# Side-chain preferences of a minibinder against a Pyramidobacter hydrolase

One lysine stands out at the modelled binding site on L-2-amino-thiazoline-4-carboxylic acid hydrolase from Pyramidobacter. It lies against aromatic rings from the first helix of a 67-residue minibinder, while hydrogen bonding to the binder's backbone in and just beyond the third helix.

Target sequence: MRREAAAPFFSMLRGMAAAVAAQLAGGFEEAEVRAMLARADEAFQADIPFIPEVGADNPWLKSLVGVAWLSGVWLQLEKRGWSLPRISLATQKALAAFAQSSLPAEKRSAMGAAMCSPELAEKIAARSRERRFPDDWLVEAVLPREGESFDVGYDVFKCPVVQYLEERGLRRFAAWFCRDDYPLHAAMGVRLERTRTLADGADRCDFRLKLCEEPFTQIME

Starting binder sequence: MKKSDFFYLQWLHNLVNLVLPEKGQKKVFDGLKDEKKRKETIELLKNTKTTKPKEVVAKVQKIIAKN

A model of the two together, with the target as the first chain:
């Protein structure tokens, strides 16, 4: 990824950093938290060239950029003896707080309604089949069959997030980062069900989305 | 740009993909490169009472089309 393509996300990353700092405040001195986040930002800036190219207008680019930045945070916490489950829980709580504090519930519900559109899912899938970027997600839209209770699904056969982590020697983080999808969908009032992931060695990720009446909080322990 | 602006722009991205053909999408996204139009669009998204995709996108297109 070119630096110019990453620059639009820097304000998001600053907001995420504030939310992470809040989660770490009880376990570290303020100066130590600042040092960890400074090191994570340095690592992220150095790693921008290694982020797979997926197109500047890709609707899922933010997730790839977010994981690239969080990888540096996770390395800092792992270096300080935190287990991956503990780091994952802190990160999920930070992301939930970040999303919840950024928008009122009615707007988050409107975002969730758009995410659950079968028509949008098919447009995302069709764009992914064009293979404009070789490392992009490869996605099929899934419609519910008789008796199925979800609104829309995505089967993901190729994931640049998992590829990035593997190429950077961080494959051990992949399944734990996938848990971040739950609090982020819940903040938009979307219940995520998923039984298979590429991160766990399956042949696909099987996202199934159900729009709920209002936003909620979900942390995957 | 404020941290919340990112979420509003993500919502708009989904709505534009849903409502507009590719040429119309490009016109909106290119227009949002202009800081004044982007700020005005974010204010619209924060304040709008309607969440209907076509209505929201139509209002954004009017902002993009300004001289």
């Amino acid at each position: 990824m070119r630096r110019e393509a990453a620059a639009p996300f820097f304000s998001m990353l600053r907001g995420m950093a504030a939310a992470v700092a809040a989660q770490l405040a009880g376990g570290f001195e303020e100066a130590e938290v600042r040092a960890m986040l400074a090191r994570a930002d340095e690592a992220f800036q150095a790693d921008i060239p290694f982020i797979p190219e997926v197109g500047a207008d890709n609707p899922w680019l933010k997730s790839l950029v977010g994981v690239a930045w969080l990888s540096g945070v996770w390395l800092q916490l792992e270096k300080r003896g935190w287990s991956l489950p503990r780091i994952s829980l802190a990160t999920q709580k930070a992301l939930a707080a970040f999303a919840q504090s950024s928008l009122p519930a009615e707007k988050r519900s409107a975002m969730g309604a758009a995410m659950c559109s079968p028509e949008l899912a098919e447009k995302i899938a069709a764009r992914s089949r064009e293979r404009r970027f070789p490392d992009d997600w490869l996605v099929e839209a899934v419609l519910p069959r008789e008796g199925e209770s979800f609104d829309v699904g995505y089967d993901v056969f190729k994931c640049p997030v998992v590829q990035y982590l593997e190429e950077r020697g961080l494959r051990r983080f992949a399944a734990w980062f996938c848990r971040d999808d739950y609090p982020l969908h819940a903040a938009m009032g979307v219940r995520l069900e998923r039984t298979r992931t590429l991160a766990d060695g399956a042949d696909r990720c099987d996202f199934r989305l159900k729009l709920c009446e209002e936003p909620f909080t979900q942390i995957m322990e | 740009m404020k941290k919340s602006d990112f979420f509003y722009l993500q919502w708009l991205h989904n709505l534009v993909n849903l409502v507009l053909p590719e040429k119309g999408q490009k016109k909106v996204f290119d227009g949002l490169k202009d800081e004044k139009k982007r700020k005005e669009t974010i204010e619209l998204l924060k304040n709008t009472k309607t969440t209907k995709p076509k209505e929201v996108v139509a209002k954004v297109q009017k902002i993009i089309a300004k001289n």

That lysine is the target's Lys107. All structures and outcomes here are computed rather than measured, with each change judged by how a structure prediction model rates the interface. Each step alters the incumbent, the best design so far, and is compared with it.

## The central face of the first helix

The first step, p.Tyr8Asp, replaces a binder ring that rests on target Leu103 and Lys107. The change is predicted to be very harmful. The variant cannot be placed reliably on the target, so its contacts are unknown. A short carboxylate probably cannot cover the nonpolar surface beneath the ring, even with a lysine nearby.

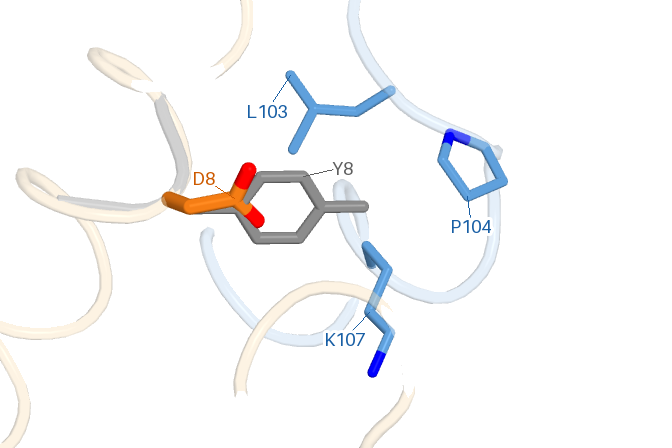
The change p.Tyr8Asp, overlaid on the incumbent's pose, with the old side chain in gray, the new in orange, and target Leu103, Pro104 and Lys107 in blue. Throughout, dashed lines are the polar contacts of just the one model drawn; a bond that most other predictions lack is treated as absent in the text.

Binder His13 touches Asp57 and Pro59 in a target loop and hydrogen bonds to the Asp57 backbone. Here p.His13Lys is expected to hurt badly, and no dependable binding geometry emerges. A long, flexible, charged side chain may be poorly suited to that close backbone bond, despite the neighbouring acid.

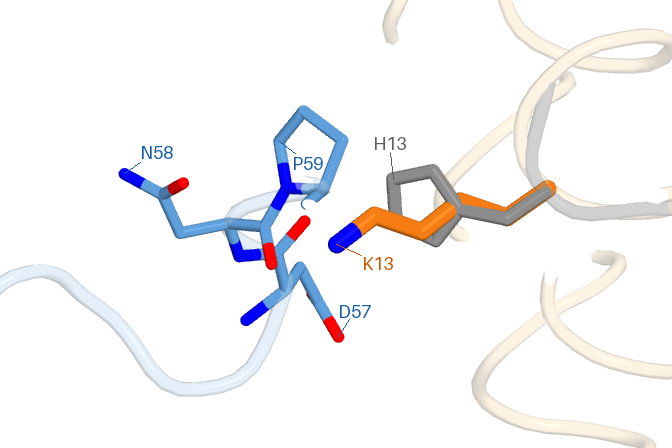
The change p.His13Lys, overlaid on the incumbent's pose, beside target Asp57, Asn58 and Pro59.

The change p.Phe7Ile alters a binder residue nestled among target Phe98, Ala99, Ser102, Leu103 and Met188. The variant is a far poorer predicted binder, and its placement is uncertain. Hydrophobicity alone seems insufficient: isoleucine, branched near the backbone, may not reach into this pocket.

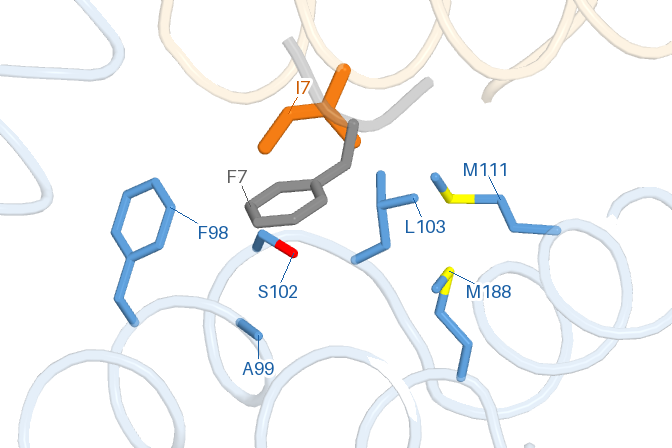
The change p.Phe7Ile among target residues including Phe98, Leu103 and Met188.

Still on the starting design, p.Asn14Leu replaces a polar side chain that meets target Leu120. It is predicted to boost binding greatly and is carried forward. Leu14 lies against target Met111, and this nonpolar patch plausibly prefers a hydrocarbon to an amide, which is costly to remove from water.

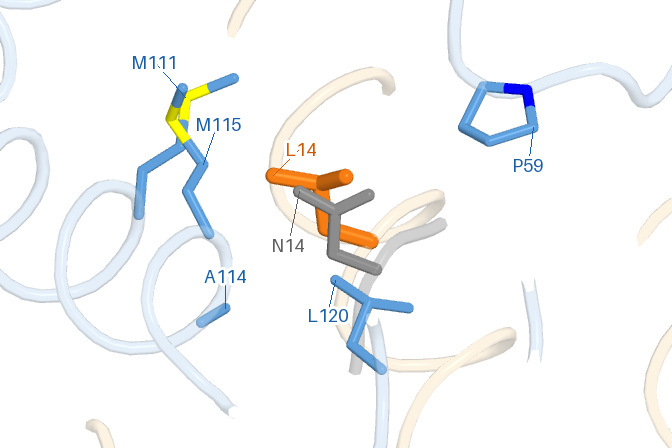
The change p.Asn14Leu near target Met111, Ala114, Met115 and Leu120.

## The hydrophobic patch and its outskirts

In the binder's third helix, p.Leu45Gln alters a residue whose backbone hydrogen bonds to target Lys107. The result is markedly inferior by the score. That bond survives, but binder Trp11 trades target Lys107 for Ala114, and binder Leu14 loses target Met111. Leu45 may therefore support the binder's own fold, indirectly positioning the first helix.

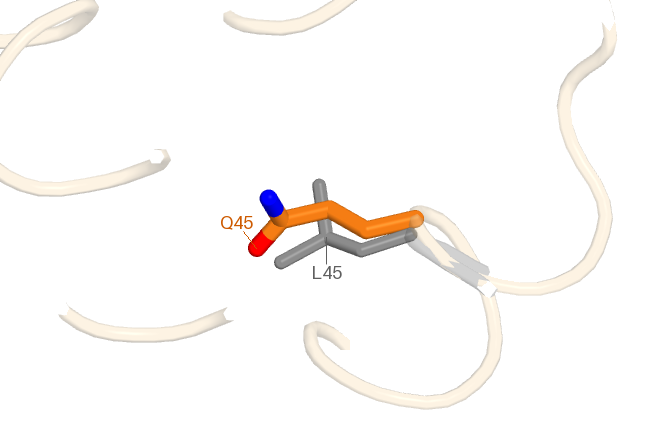
The change p.Leu45Gln, with no target residue near enough to draw.

The next step, p.Leu14Gly, removes the side chain resting on target Met111. This is predicted to diminish binding sharply. Glycine makes no lasting contact, and binder Thr48 loses its bond to target Lys107, although binder Trp11 picks up target Leu103 and the Lys107 backbone. An uncovered patch and a less stable helix are both likely costs.

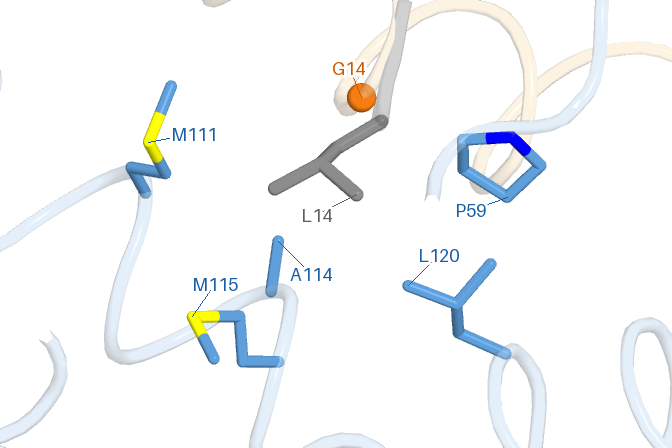
The change p.Leu14Gly opposite target Met111, Ala114, Met115 and Leu120.

Binder Lys2, in the N-terminal loop, only grazes target Ser11. The change p.Lys2Arg is predicted to be harmless but brings no gain, so lysine stays. Arginine skims the same serine, as might be expected when one positive residue replaces another at the rim.

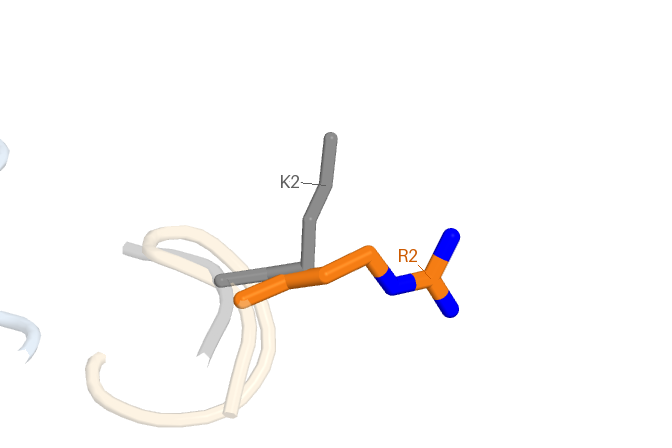
The change p.Lys2Arg, with no target residue within drawing distance.

In the loop after the binder's third helix, p.Thr51Phe enlarges a residue that sits against target Ala110. The variant is a much poorer predicted binder. The ring keeps Ala110 and adds target Glu106 and Lys107, so wider contact is no guarantee of benefit. Perhaps a bulky nonpolar group fits this charged edge badly.

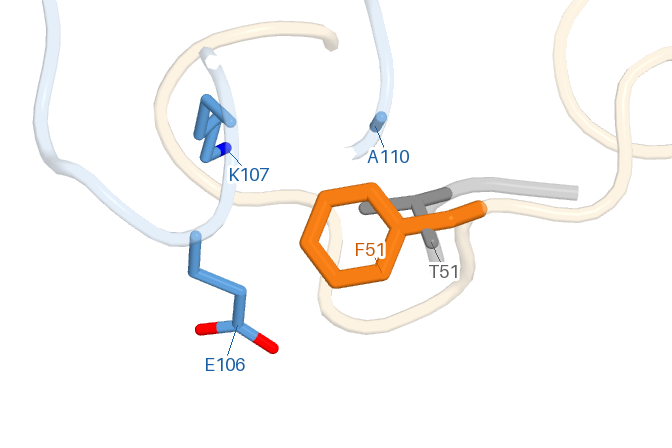
The change p.Thr51Phe beside target Glu106, Lys107 and Ala110.

## The ends of the first helix and the pocket between

Binder Lys3 leans on target Phe98 and hydrogen bonds to Ser101. The change p.Lys3His is expected to help, and it joins Leu14 in the incumbent. Histidine keeps those contacts, adds target Gly15 and Ser102, and bonds to the Phe98 backbone, while binder Phe7 regains target Met188. A compact ring with polar nitrogens seems to serve both the packing and the hydrogen bonding available here.

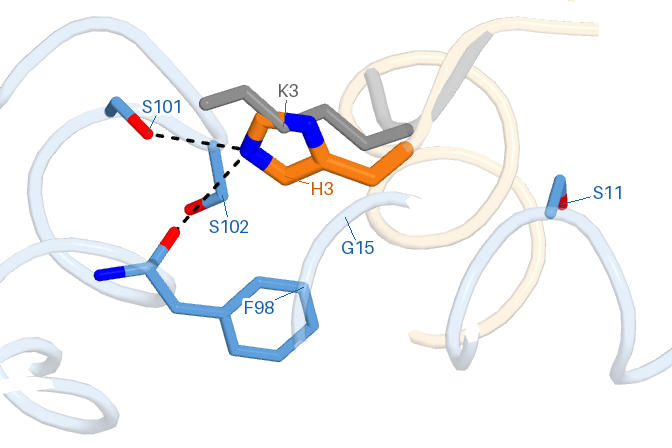
The change p.Lys3His with target Ser11, Gly15, Phe98, Ser101 and Ser102.

At the opposite end of the helix, binder Leu18 touches target Ser117, Glu119 and Leu120, and its backbone bonds to Lys123. The change p.Leu18Phe is predicted to be strongly harmful. The ring loses Ser117, while binder Phe7 and Leu14 part from target Met188 and Ala114, respectively. The extra bulk may prop the helix away from the surface.

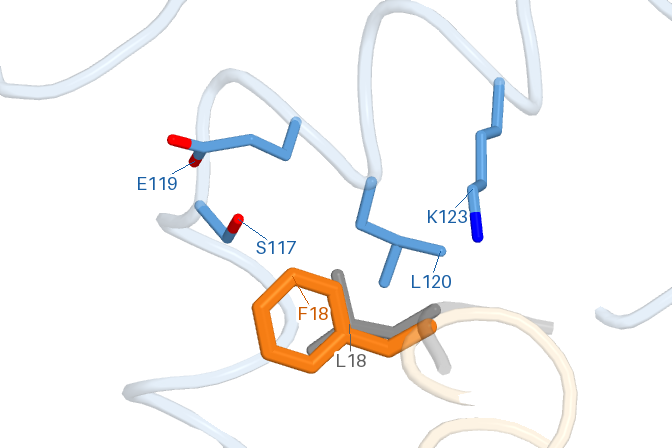
The change p.Leu18Phe against target Ser117, Glu119, Leu120 and Lys123.

The change p.Phe7Met revisits the ring now held by target Phe98, Ser102, Leu103 and Met188. Predicted binding is about the same, and Phe7 is retained. Methionine keeps only Ser102 and Leu103. Elsewhere, binder Phe6 trades target Lys62 for Pro8, and binder Met1 and His3 lose their links to target Ser11 and Ser101. These losses do not explain the neutral result, though an unbranched, flexible chain may fit where isoleucine does not.

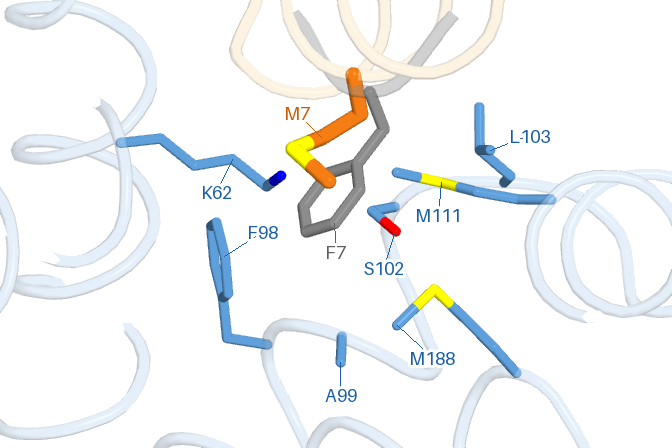
The change p.Phe7Met among target residues including Phe98, Ser102, Leu103 and Met188.

With p.Val19Glu, a charge replaces a binder side chain that merely brushes target Lys123. The variant is level with the incumbent by the score and is set aside. Glutamate stays just as marginal and forms no salt bridge, suggesting a largely exposed position.

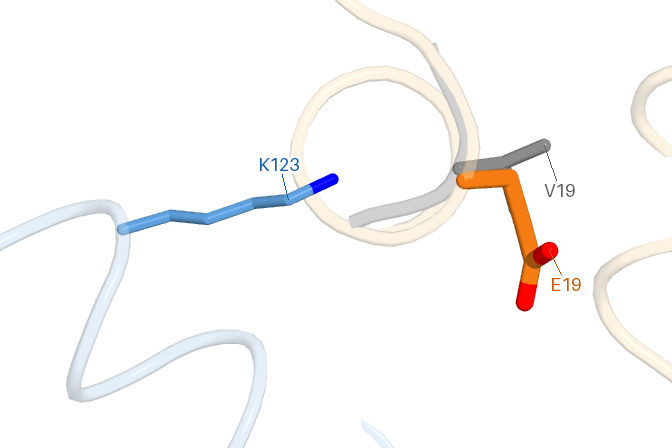
The change p.Val19Glu near target Lys123.

The change p.Leu18Ile reshapes the binder leucine lying on target Ser117, Glu119 and Leu120. It is predicted to be helpful and is kept. Isoleucine exchanges Glu119 for Ala114 and preserves the backbone bond to Lys123. Binder Leu14 shifts from target Met111 to Met115, while binder Phe7 gains Met111 and binder Asn17 gains Leu120. Different branching at the same size appears to seat the helix more snugly, whereas phenylalanine may crowd it.

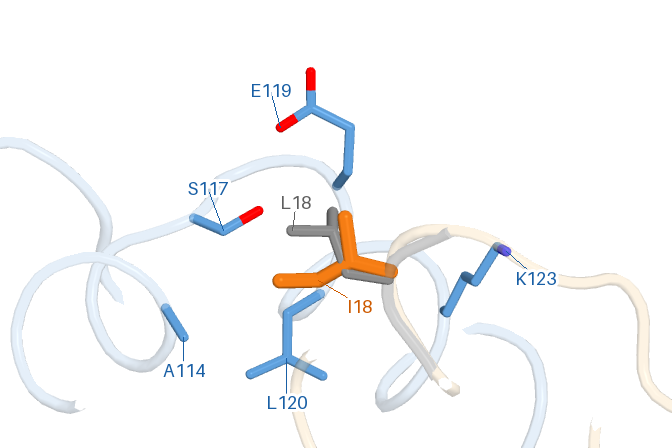
The change p.Leu18Ile with target Ala114, Ser117, Glu119, Leu120 and Lys123.

## Backbone hydrogen bonds at the rim

Returning to the target loop, p.His13Gln replaces the binder ring that touches Asp57 and Pro59 and bonds to the Asp57 backbone. It is expected neither to help nor to hurt, and histidine remains. Glutamine gives up packing against Asp57 but retains the bond and the Pro59 contact. Set beside lysine, this suggests that a neutral donor of suitable reach matters more than the ring.

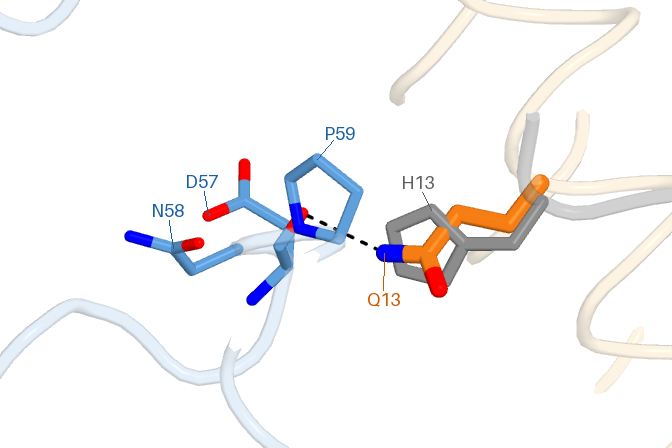
The change p.His13Gln beside target Asp57, Asn58 and Pro59.

Binder Leu20, in the loop after the first helix, bonds through its backbone to target Lys123. The change p.Leu20Gln leaves predicted binding essentially unchanged and is not adopted. Glutamine makes the same bond, so the side chain probably matters little here, unlike that of binder Leu45.

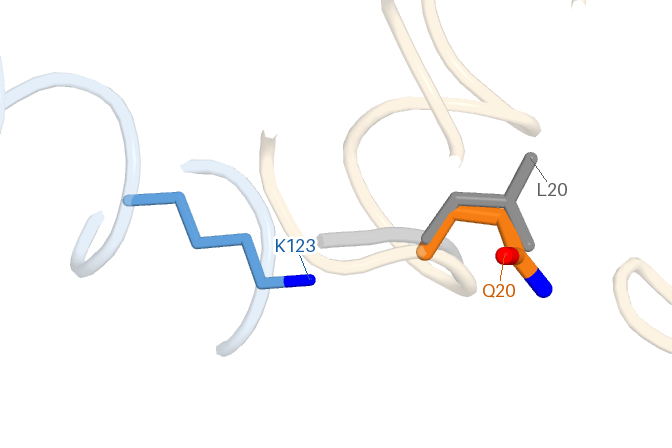
The change p.Leu20Gln near target Lys123.

## The interface as a whole

The best design carries p.Lys3His + p.Asn14Leu + p.Leu18Ile. It is a far better predicted binder than the start, and its interface is modelled with confidence.

Final binder sequence: MKHSDFFYLQWLHLLVNIVLPEKGQKKVFDGLKDEKKRKETIELLKNTKTTKPKEVVAKVQKIIAKN

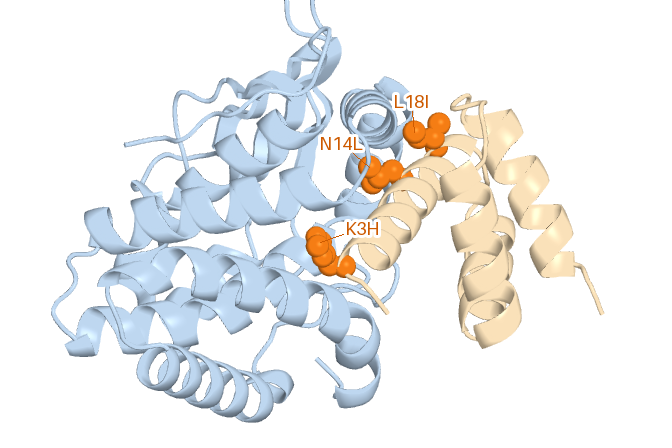
The final complex, with the target pale blue, the binder pale orange, and the side chains that differ from the start as orange spheres.

The predictions favor a binder whose first helix presents a well-fitted nonpolar face. This means phenylalanine or methionine at position 7, tyrosine over aspartate at 8, leucine at 14, and isoleucine at 18, the latter pair covering the target patch around Ala114 and Leu120. Hydrogen bonds to the target backbone flank this face, from histidine at binder position 3 and histidine or glutamine at 13. Near target Lys107, binder Leu45 and the small Thr51 are best retained, while binder positions 2, 19 and 20 tolerate the changes tried.

The predictions disfavor isoleucine at binder position 7, aspartate at 8, lysine at 13, a polar or absent side chain at 14, glutamine at 45, and a bulky ring at 18 or 51.